# Designing a minibinder for the Rho-binding antiterminator

How can a small helical protein complement a surface that mixes acidic side chains, histidines and exposed hydrophobic groups? Covering nonpolar atoms is generally favorable, but polar groups that lose their water need new partners. This site on the Rho-binding antiterminator of *Photobacterium damselae* poses both problems.

Target sequence: MKEYQPIACQRYDYIEIACMHHYQLTVELLDGTVIQGQAIDTKIENKQEFLLLDVSSKKEDSIIQVRLDHIHQLTVTTPNPQFTHVTIVEKNE

Starting binder: NKMKKYSKEELEILKAFVIGRLMILFRRKQALRPIALSGEYSEPAEELIEIISEEMKPYQEILEELKAQ

Computed backbone of the complex, before any changes:
């Protein structure tokens, strides 16, 4: 995997806003993977930035870490959000 | 402890104050990102980001209670 590329400050703001309000998100990664969960917090580890996403189900408590530069799009499913859909990292095809 | 119920006007003022405080705090985290992601002072910058994140938690709890009213 390539070295972590910090996302732009303007895009990072959307991540922090999502965590501030604990938004329910649909997160689409650059590889097409789709993850649904609640935004909890951000984390820095090994000079990489992650979104902590609560993907818990009725059967399992689970918080996953999603590296910010792998995120293509966020869609907010929480009512009355400050944003509904944003692109974090553009796909180059 | 449960939060006191507020009038509609009071509720909007309180939400705006809490959101404003959270915005200030996360902008401080944002300013520390380049340092935390670099090499020389990354460790103290990362520690400060964690401290700020902990400071935000009470405000996030208050915001959730206010939204529930």
């Amino acid at each position: 995997m390539k070295e972590y590329q910090p996302i732009a400050c303007q895009r990072y703001d959307y991540i922090e806003i999502a965590c501030m309000h604990h938004y329910q998100l649909t997160v689409e990664l650059l590889d097409g993977t789709v993850i649904q969960g609640q935004a909890i917090d951000t984390k820095i580890e090994n000079k990489q930035e992650f979104l902590l996403l609560d993907v818990s189900s009725k059967k399992e408590d689970s918080i996953i870490q999603v590296r910010l530069d792998h995120i293509h799009q966020l869609t907010v499913t929480t009512p009355n959000p400050q944003f509904t859909h944003v692109t974090i990292v553009e796909k180059n095809e | 402890n449960k939060m006191k119920k507020y009038s509609k006007e009071e509720l909007e003022i309180l939400k705006a104050f809490v959101i404003g405080r959270l915005m200030i705090l996360f902008r401080r985290k944002q300013a520390l990102r380049p340092i935390a992601l670099s090499g020389e002072y990354s460790e103290p910058a990362e520690e400060l980001i964690e401290i700020i994140s902990e400071e935000m938690k009470p405000y996030q709890e208050i915001l959730e209670e206010l939204k529930a009213q």

All structures and binding changes here come from computational prediction, not from laboratory measurement. Each variant edits the binder, starting from the best design so far, and is compared with that design.

## Isoleucine in place of Phe26, arginine in place of Lys29, glutamate in place of Gln30

In the binder's first helix, Phe26 rests against target Asp13, Glu16, Ile17 and Met20. Lys29 pairs with target Glu16 and Thr42, while Gln30 hydrogen-bonds to target Asp13 and the Cys9 backbone. What happens when all three change?

Result: Predicted affinity decreases sharply, and the edits are dropped. No reliable pose emerges. Glu30 may repel target Asp13, but the effects cannot be separated.

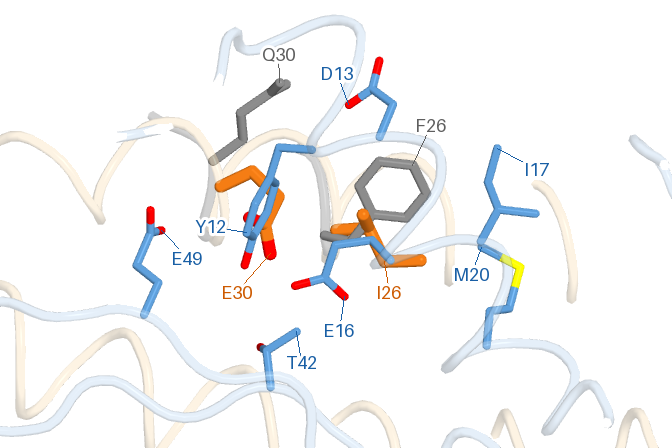
Isoleucine in place of Phe26 and glutamate in place of Gln30, overlaid on the earlier pose near target Asp13, Glu16 and Met20, with old side chains gray, new ones orange and target residues blue. Throughout, dashed lines are the polar contacts of just the one model drawn; a bond that most other predictions lack is treated as absent in the text.

## Aspartate in place of Glu64

Glu64, in the second helix, hydrogen-bonds to target His22. Does shortening it matter?

Result: The variant ranks higher and is carried forward. Asp64 keeps the bond, while binder Ile19 and Gln60 gain contacts with target Met20, and binder Ile49 with target Ile44. The shorter acid may let the helix sit closer.

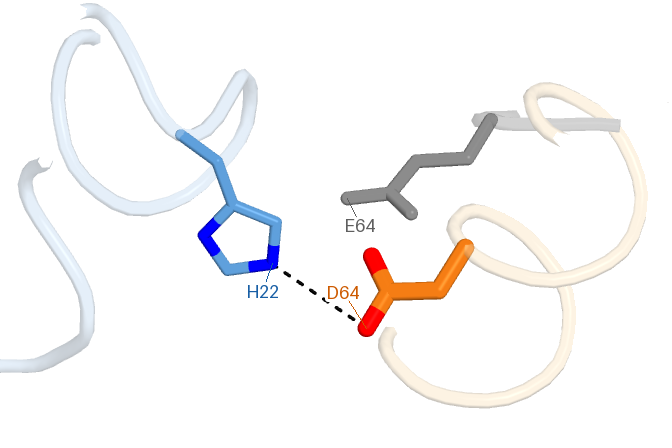
Aspartate in place of Glu64, beside target His22.

## Arginine in place of Lys29

Binder Lys29 forms a salt bridge with target Glu16. How does this edit fare alone?

Result: Predicted affinity increases, and Arg29 stays. The bridge persists, though binder Ile49 leaves target Ile44. Arginine's broader charged group may suit the acid, but the contacts show no clear cause.

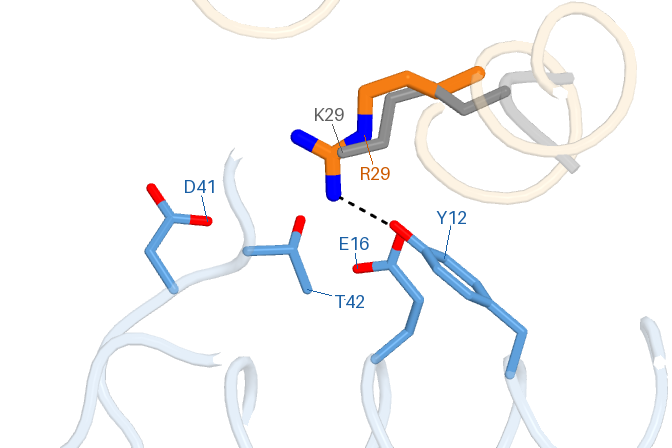
Arginine in place of Lys29, near target Glu16, Asp41 and Thr42.

## Aspartate in place of Leu22, tyrosine in place of Phe26, methionine in place of Lys67

Binder Leu22 and Phe26 cover target Met20, and Phe26 also meets target Glu16. Lys67, late in the second helix, hydrogen-bonds to target His21. What follows from replacing them?

Result: This is a far poorer predicted binder and is discarded. Its placement is uncertain. A charge against the hydrophobic methionine is one plausible cause, and losing lysine's hydrogen bonds is another.

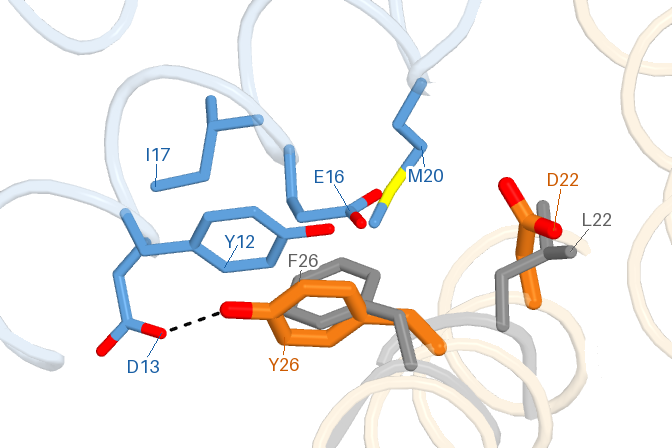
Tyrosine in place of Phe26 and aspartate in place of Leu22, near target Glu16 and Met20.

## Arginine in place of Ile19, alanine in place of Arg29, lysine in place of Ser38

First-helix Ile19 lies against target Met20 and His21, Arg29 pairs with target Glu16, and loop residue Ser38 grazes target Lys47. How does redistributing positive charge play out?

Result: By the model, the variant is much less likely to bind, so it is set aside. It has no dependable pose, though the missing salt bridge and disturbed hydrophobic packing could both contribute.

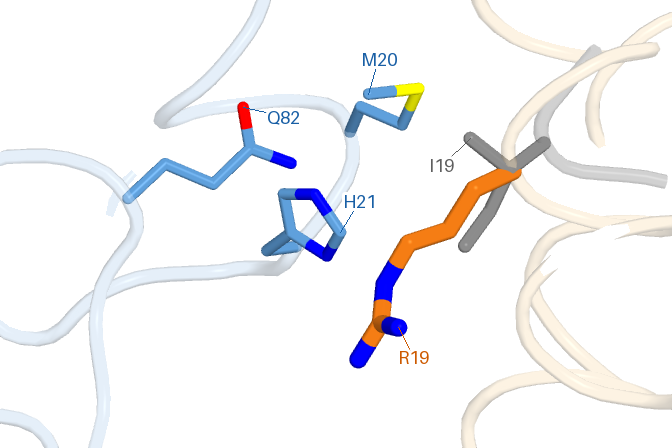
Arginine in place of Ile19, near target Met20, His21 and Gln82.

## Asparagine in place of Ser7, glutamine in place of Arg21, isoleucine in place of Phe26

Loop residue Ser7 and first-helix Arg21 make no lasting target contact, whereas Phe26 touches target Glu16 and Met20. Where does this combination rank?

Result: It ranks higher, and all three edits are kept. Ile26 contacts target Glu16, while Asn7 and Gln21 remain unengaged. Binder Arg29 adds bonds to target Asp41 and Thr42, and binder Glu46 meets target Ile44. A smaller residue at 26 may allow this fit, but no edit earns sole credit. With Ile26 and Arg29 now accepted, Glu30 becomes the main suspect in the first variant.

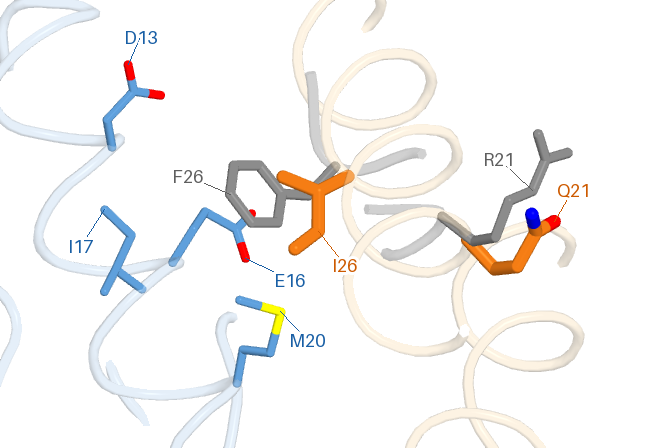
Isoleucine in place of Phe26 and glutamine in place of Arg21, with target Glu16 and Met20.

## Phenylalanine in place of Tyr6

Tyr6 sits in a binder loop without a consistent target partner. Does its hydroxyl count?

Result: Predicted affinity is essentially unchanged, and tyrosine stays. Phe6 also lacks a partner, which probably explains the indifference.

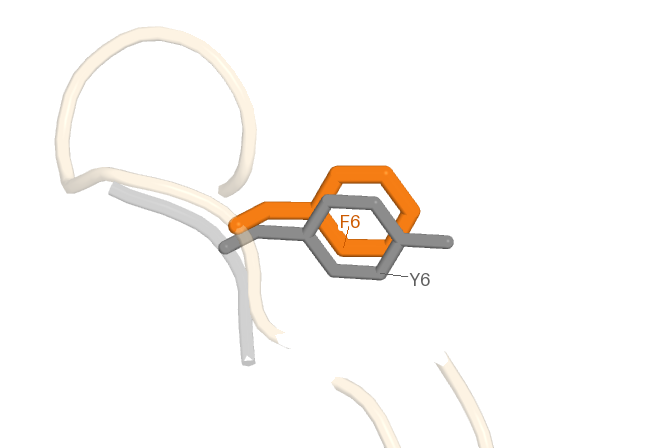
Phenylalanine in place of Tyr6, with no target residue close enough to draw.

## Tryptophan in place of Leu63

Second-helix Leu63 only brushes target Met20. What does a large ring do here?

Result: The edit is expected to reduce affinity greatly and is rejected. Trp63 does reach target His21, but its bulk may disturb how the helix sits.

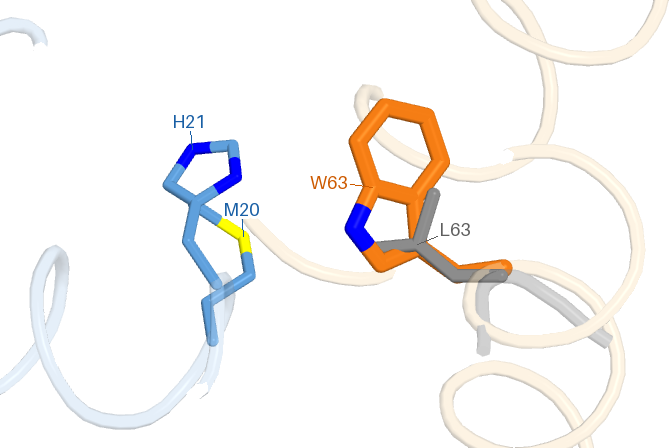
Tryptophan in place of Leu63, beside target Met20 and His21.

## Aspartate in place of Gly39, valine in place of Glu46, tryptophan in place of Asp64

Loop residue Gly39 skims target Lys47. In the second helix, Glu46 leans on target Ile44 and Asp64 bonds to target His22. What is the net effect?

Result: The variant ranks lower and is not kept. Asp39 gains a salt bridge to target Lys47, but Val46 scarcely reaches target Ile44, and Trp64 meets target His22 without hydrogen bonding. Binder Arg29 and Gln60 each lose a hydrogen bond too. These losses apparently outweigh the new bridge.

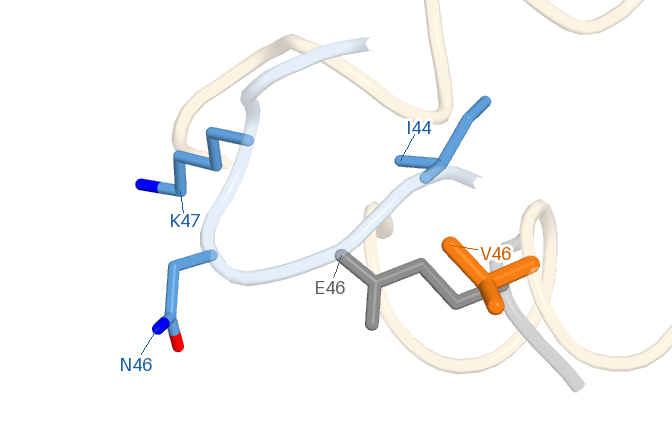
Valine in place of Glu46, near target Ile44, Asn46 and Lys47.

## Valine in place of Ile26, tyrosine in place of Leu63, methionine in place of Lys67

Ile26 touches target Glu16, Leu63 grazes target Met20, and Lys67 bonds to the side chain and backbone of target His21. How do the replacements compare?

Result: Predicted affinity decreases steeply, so none stays. Val26 contacts target Glu16 and Met20, but Tyr63 makes only glancing contact and Met67 disengages. Binder Leu22, Arg33 and Gln60 also lose contacts. The missing histidine bonds and another ring at 63 are plausible causes.

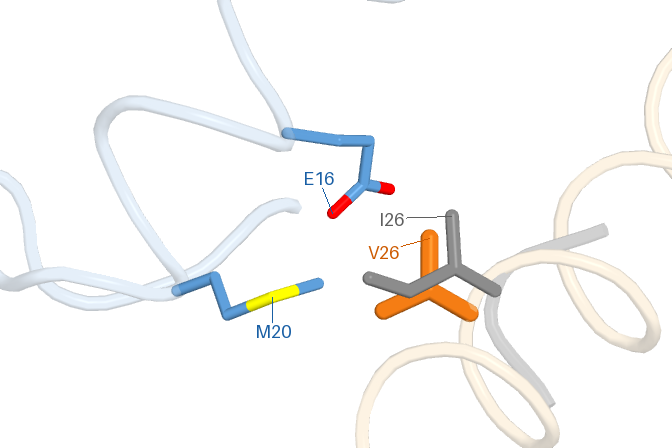
Valine in place of Ile26, beside target Glu16 and Met20.

## Glutamate in place of Leu37

Leu37, ending the first helix, nestles among target Tyr4, Pro6, Lys47 and Glu49. How does an acid fare there?

Result: The variant is a much poorer predicted binder, and leucine remains. Of those partners, Glu37 keeps only Pro6, and binder Arg29 loses target Asp41. This niche probably favors nonpolar packing, and target Glu49 may repel the acid.

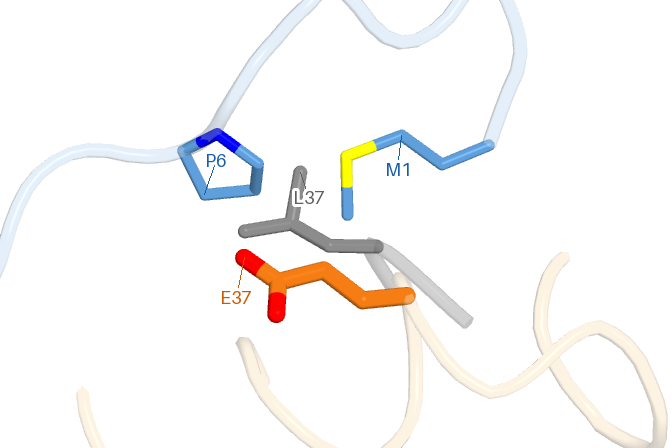
Glutamate in place of Leu37, near target Met1 and Pro6, with the old binder overlaid on the new pose.

## Alanine in place of Asp64

Binder Asp64 hydrogen-bonds to target His22. What if only a methyl group remains?

Result: Binding becomes less likely, by the model, and aspartate is retained. Ala64 has no stable partner, and binder Arg27, Arg33 and Gln60 lose polar contacts, despite gains at binder Glu46. The histidine bond may help position the whole binder.

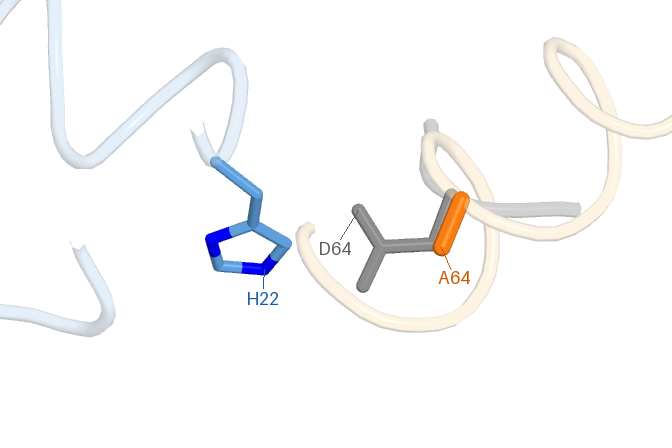
Alanine in place of Asp64, near target His22.

## Alanine in place of Ile26, lysine in place of Arg29, glutamate in place of Lys67

Ile26 meets target Glu16, Arg29 links target Glu16, Asp41 and Thr42, and Lys67 bonds to target His21. What do these edits do together?

Result: The variant ranks far lower and is dropped. Ala26 hardly reaches target Glu16, Lys29 keeps only its bridge to that residue, and Glu67 holds the target His21 side chain but not its backbone. The losses probably add up.

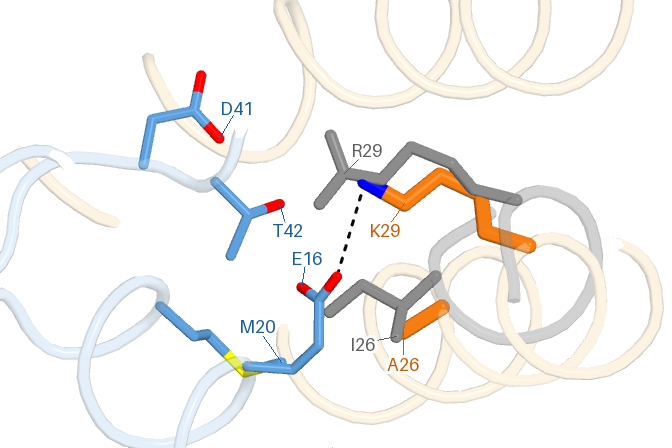
Lysine in place of Arg29 and alanine in place of Ile26, near target Glu16, Met20, Asp41 and Thr42.

## Tyrosine in place of Arg27

First-helix Arg27 forms a salt bridge with target Asp13. What does a neutral ring change?

Result: Predicted affinity holds about level, and arginine stays. Tyr27 merely brushes target Asp13, suggesting that this bridge contributes little.

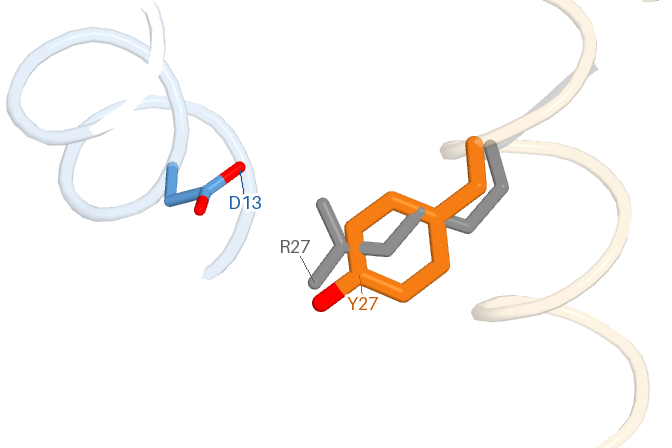
Tyrosine in place of Arg27, beside target Asp13.

## Glutamate in place of Asp64

Asp64 still bonds to target His22, but the binder has changed elsewhere. How does the original residue compare now?

Result: Restoring it is expected to reduce affinity, so Asp64 remains. Glu64 touches target His22 without the hydrogen bond, and binder Leu37 trades target Tyr4 for Ile44. Since the charge is unchanged, length probably matters.

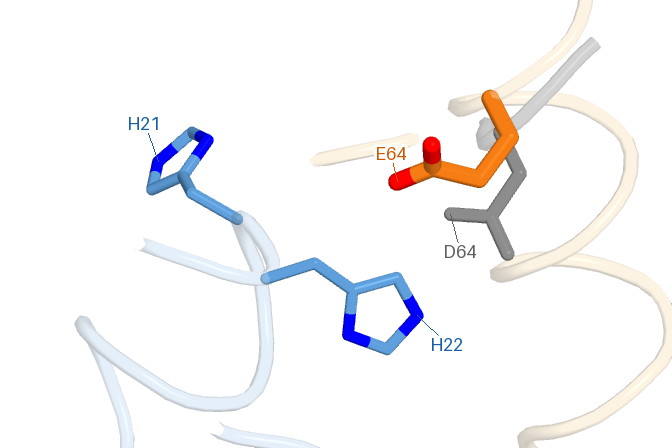
Glutamate in place of Asp64, near target His21 and His22.

## Alanine in place of Arg33

First-helix Arg33 bonds to the target Ile7 backbone, lies against target Tyr12 and pairs with target Glu49. What does trimming it do?

Result: Predicted affinity decreases, and the edit is discarded. Ala33 only grazes target Ile44 and Glu49, while binder Gln30 and Glu46 lose contacts. Arginine's reach and charge likely both help here.

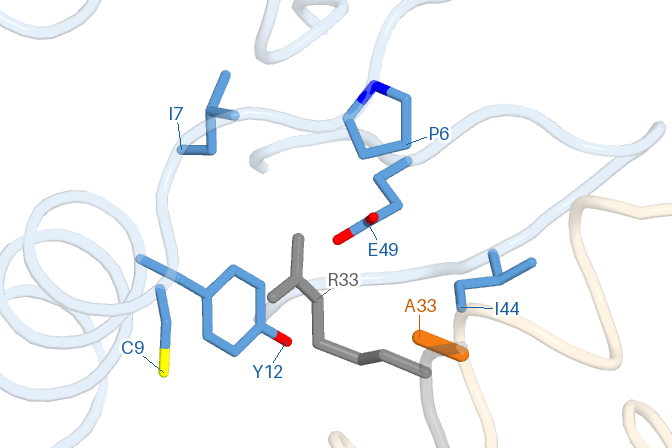
Alanine in place of Arg33, near target Ile7, Tyr12 and Glu49.

## What this target wants from a binder

The best design overall is a far better predicted binder than the start. It carries asparagine in place of Ser7, glutamine in place of Arg21, isoleucine in place of Phe26, arginine in place of Lys29 and aspartate in place of Glu64.

Final binder: NKMKKYNKEELEILKAFVIGQLMILIRRRQALRPIALSGEYSEPAEELIEIISEEMKPYQEILDELKAQ

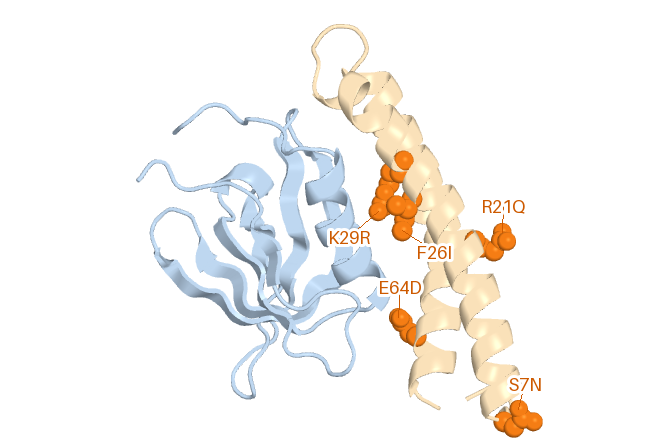
The final complex, with the target pale blue, the binder pale orange and side chains that differ from the start as orange spheres.

Along the binder's first helix, the predictions favor nonpolar side chains at 19, 22 and 23 around target Met20, although none was tested alone, and leucine at 37 against target Tyr4 and Pro6. Between these patches, they favor arginines at 29 and 33, facing target Glu16, Asp41 and Glu49. The best design also has a medium-sized hydrophobic residue at 26 and a neutral amide at 30. On the second helix, the predictions favor a short acid at 64 for target His22 and, less certainly, lysine at 67 for target His21.

Single edits argue against an acid at 37, a bulky ring at 63, alanine at 33 or 64, and a longer acid at 64. Combined edits also caution against charges at 19 and 22 and an acid at 30.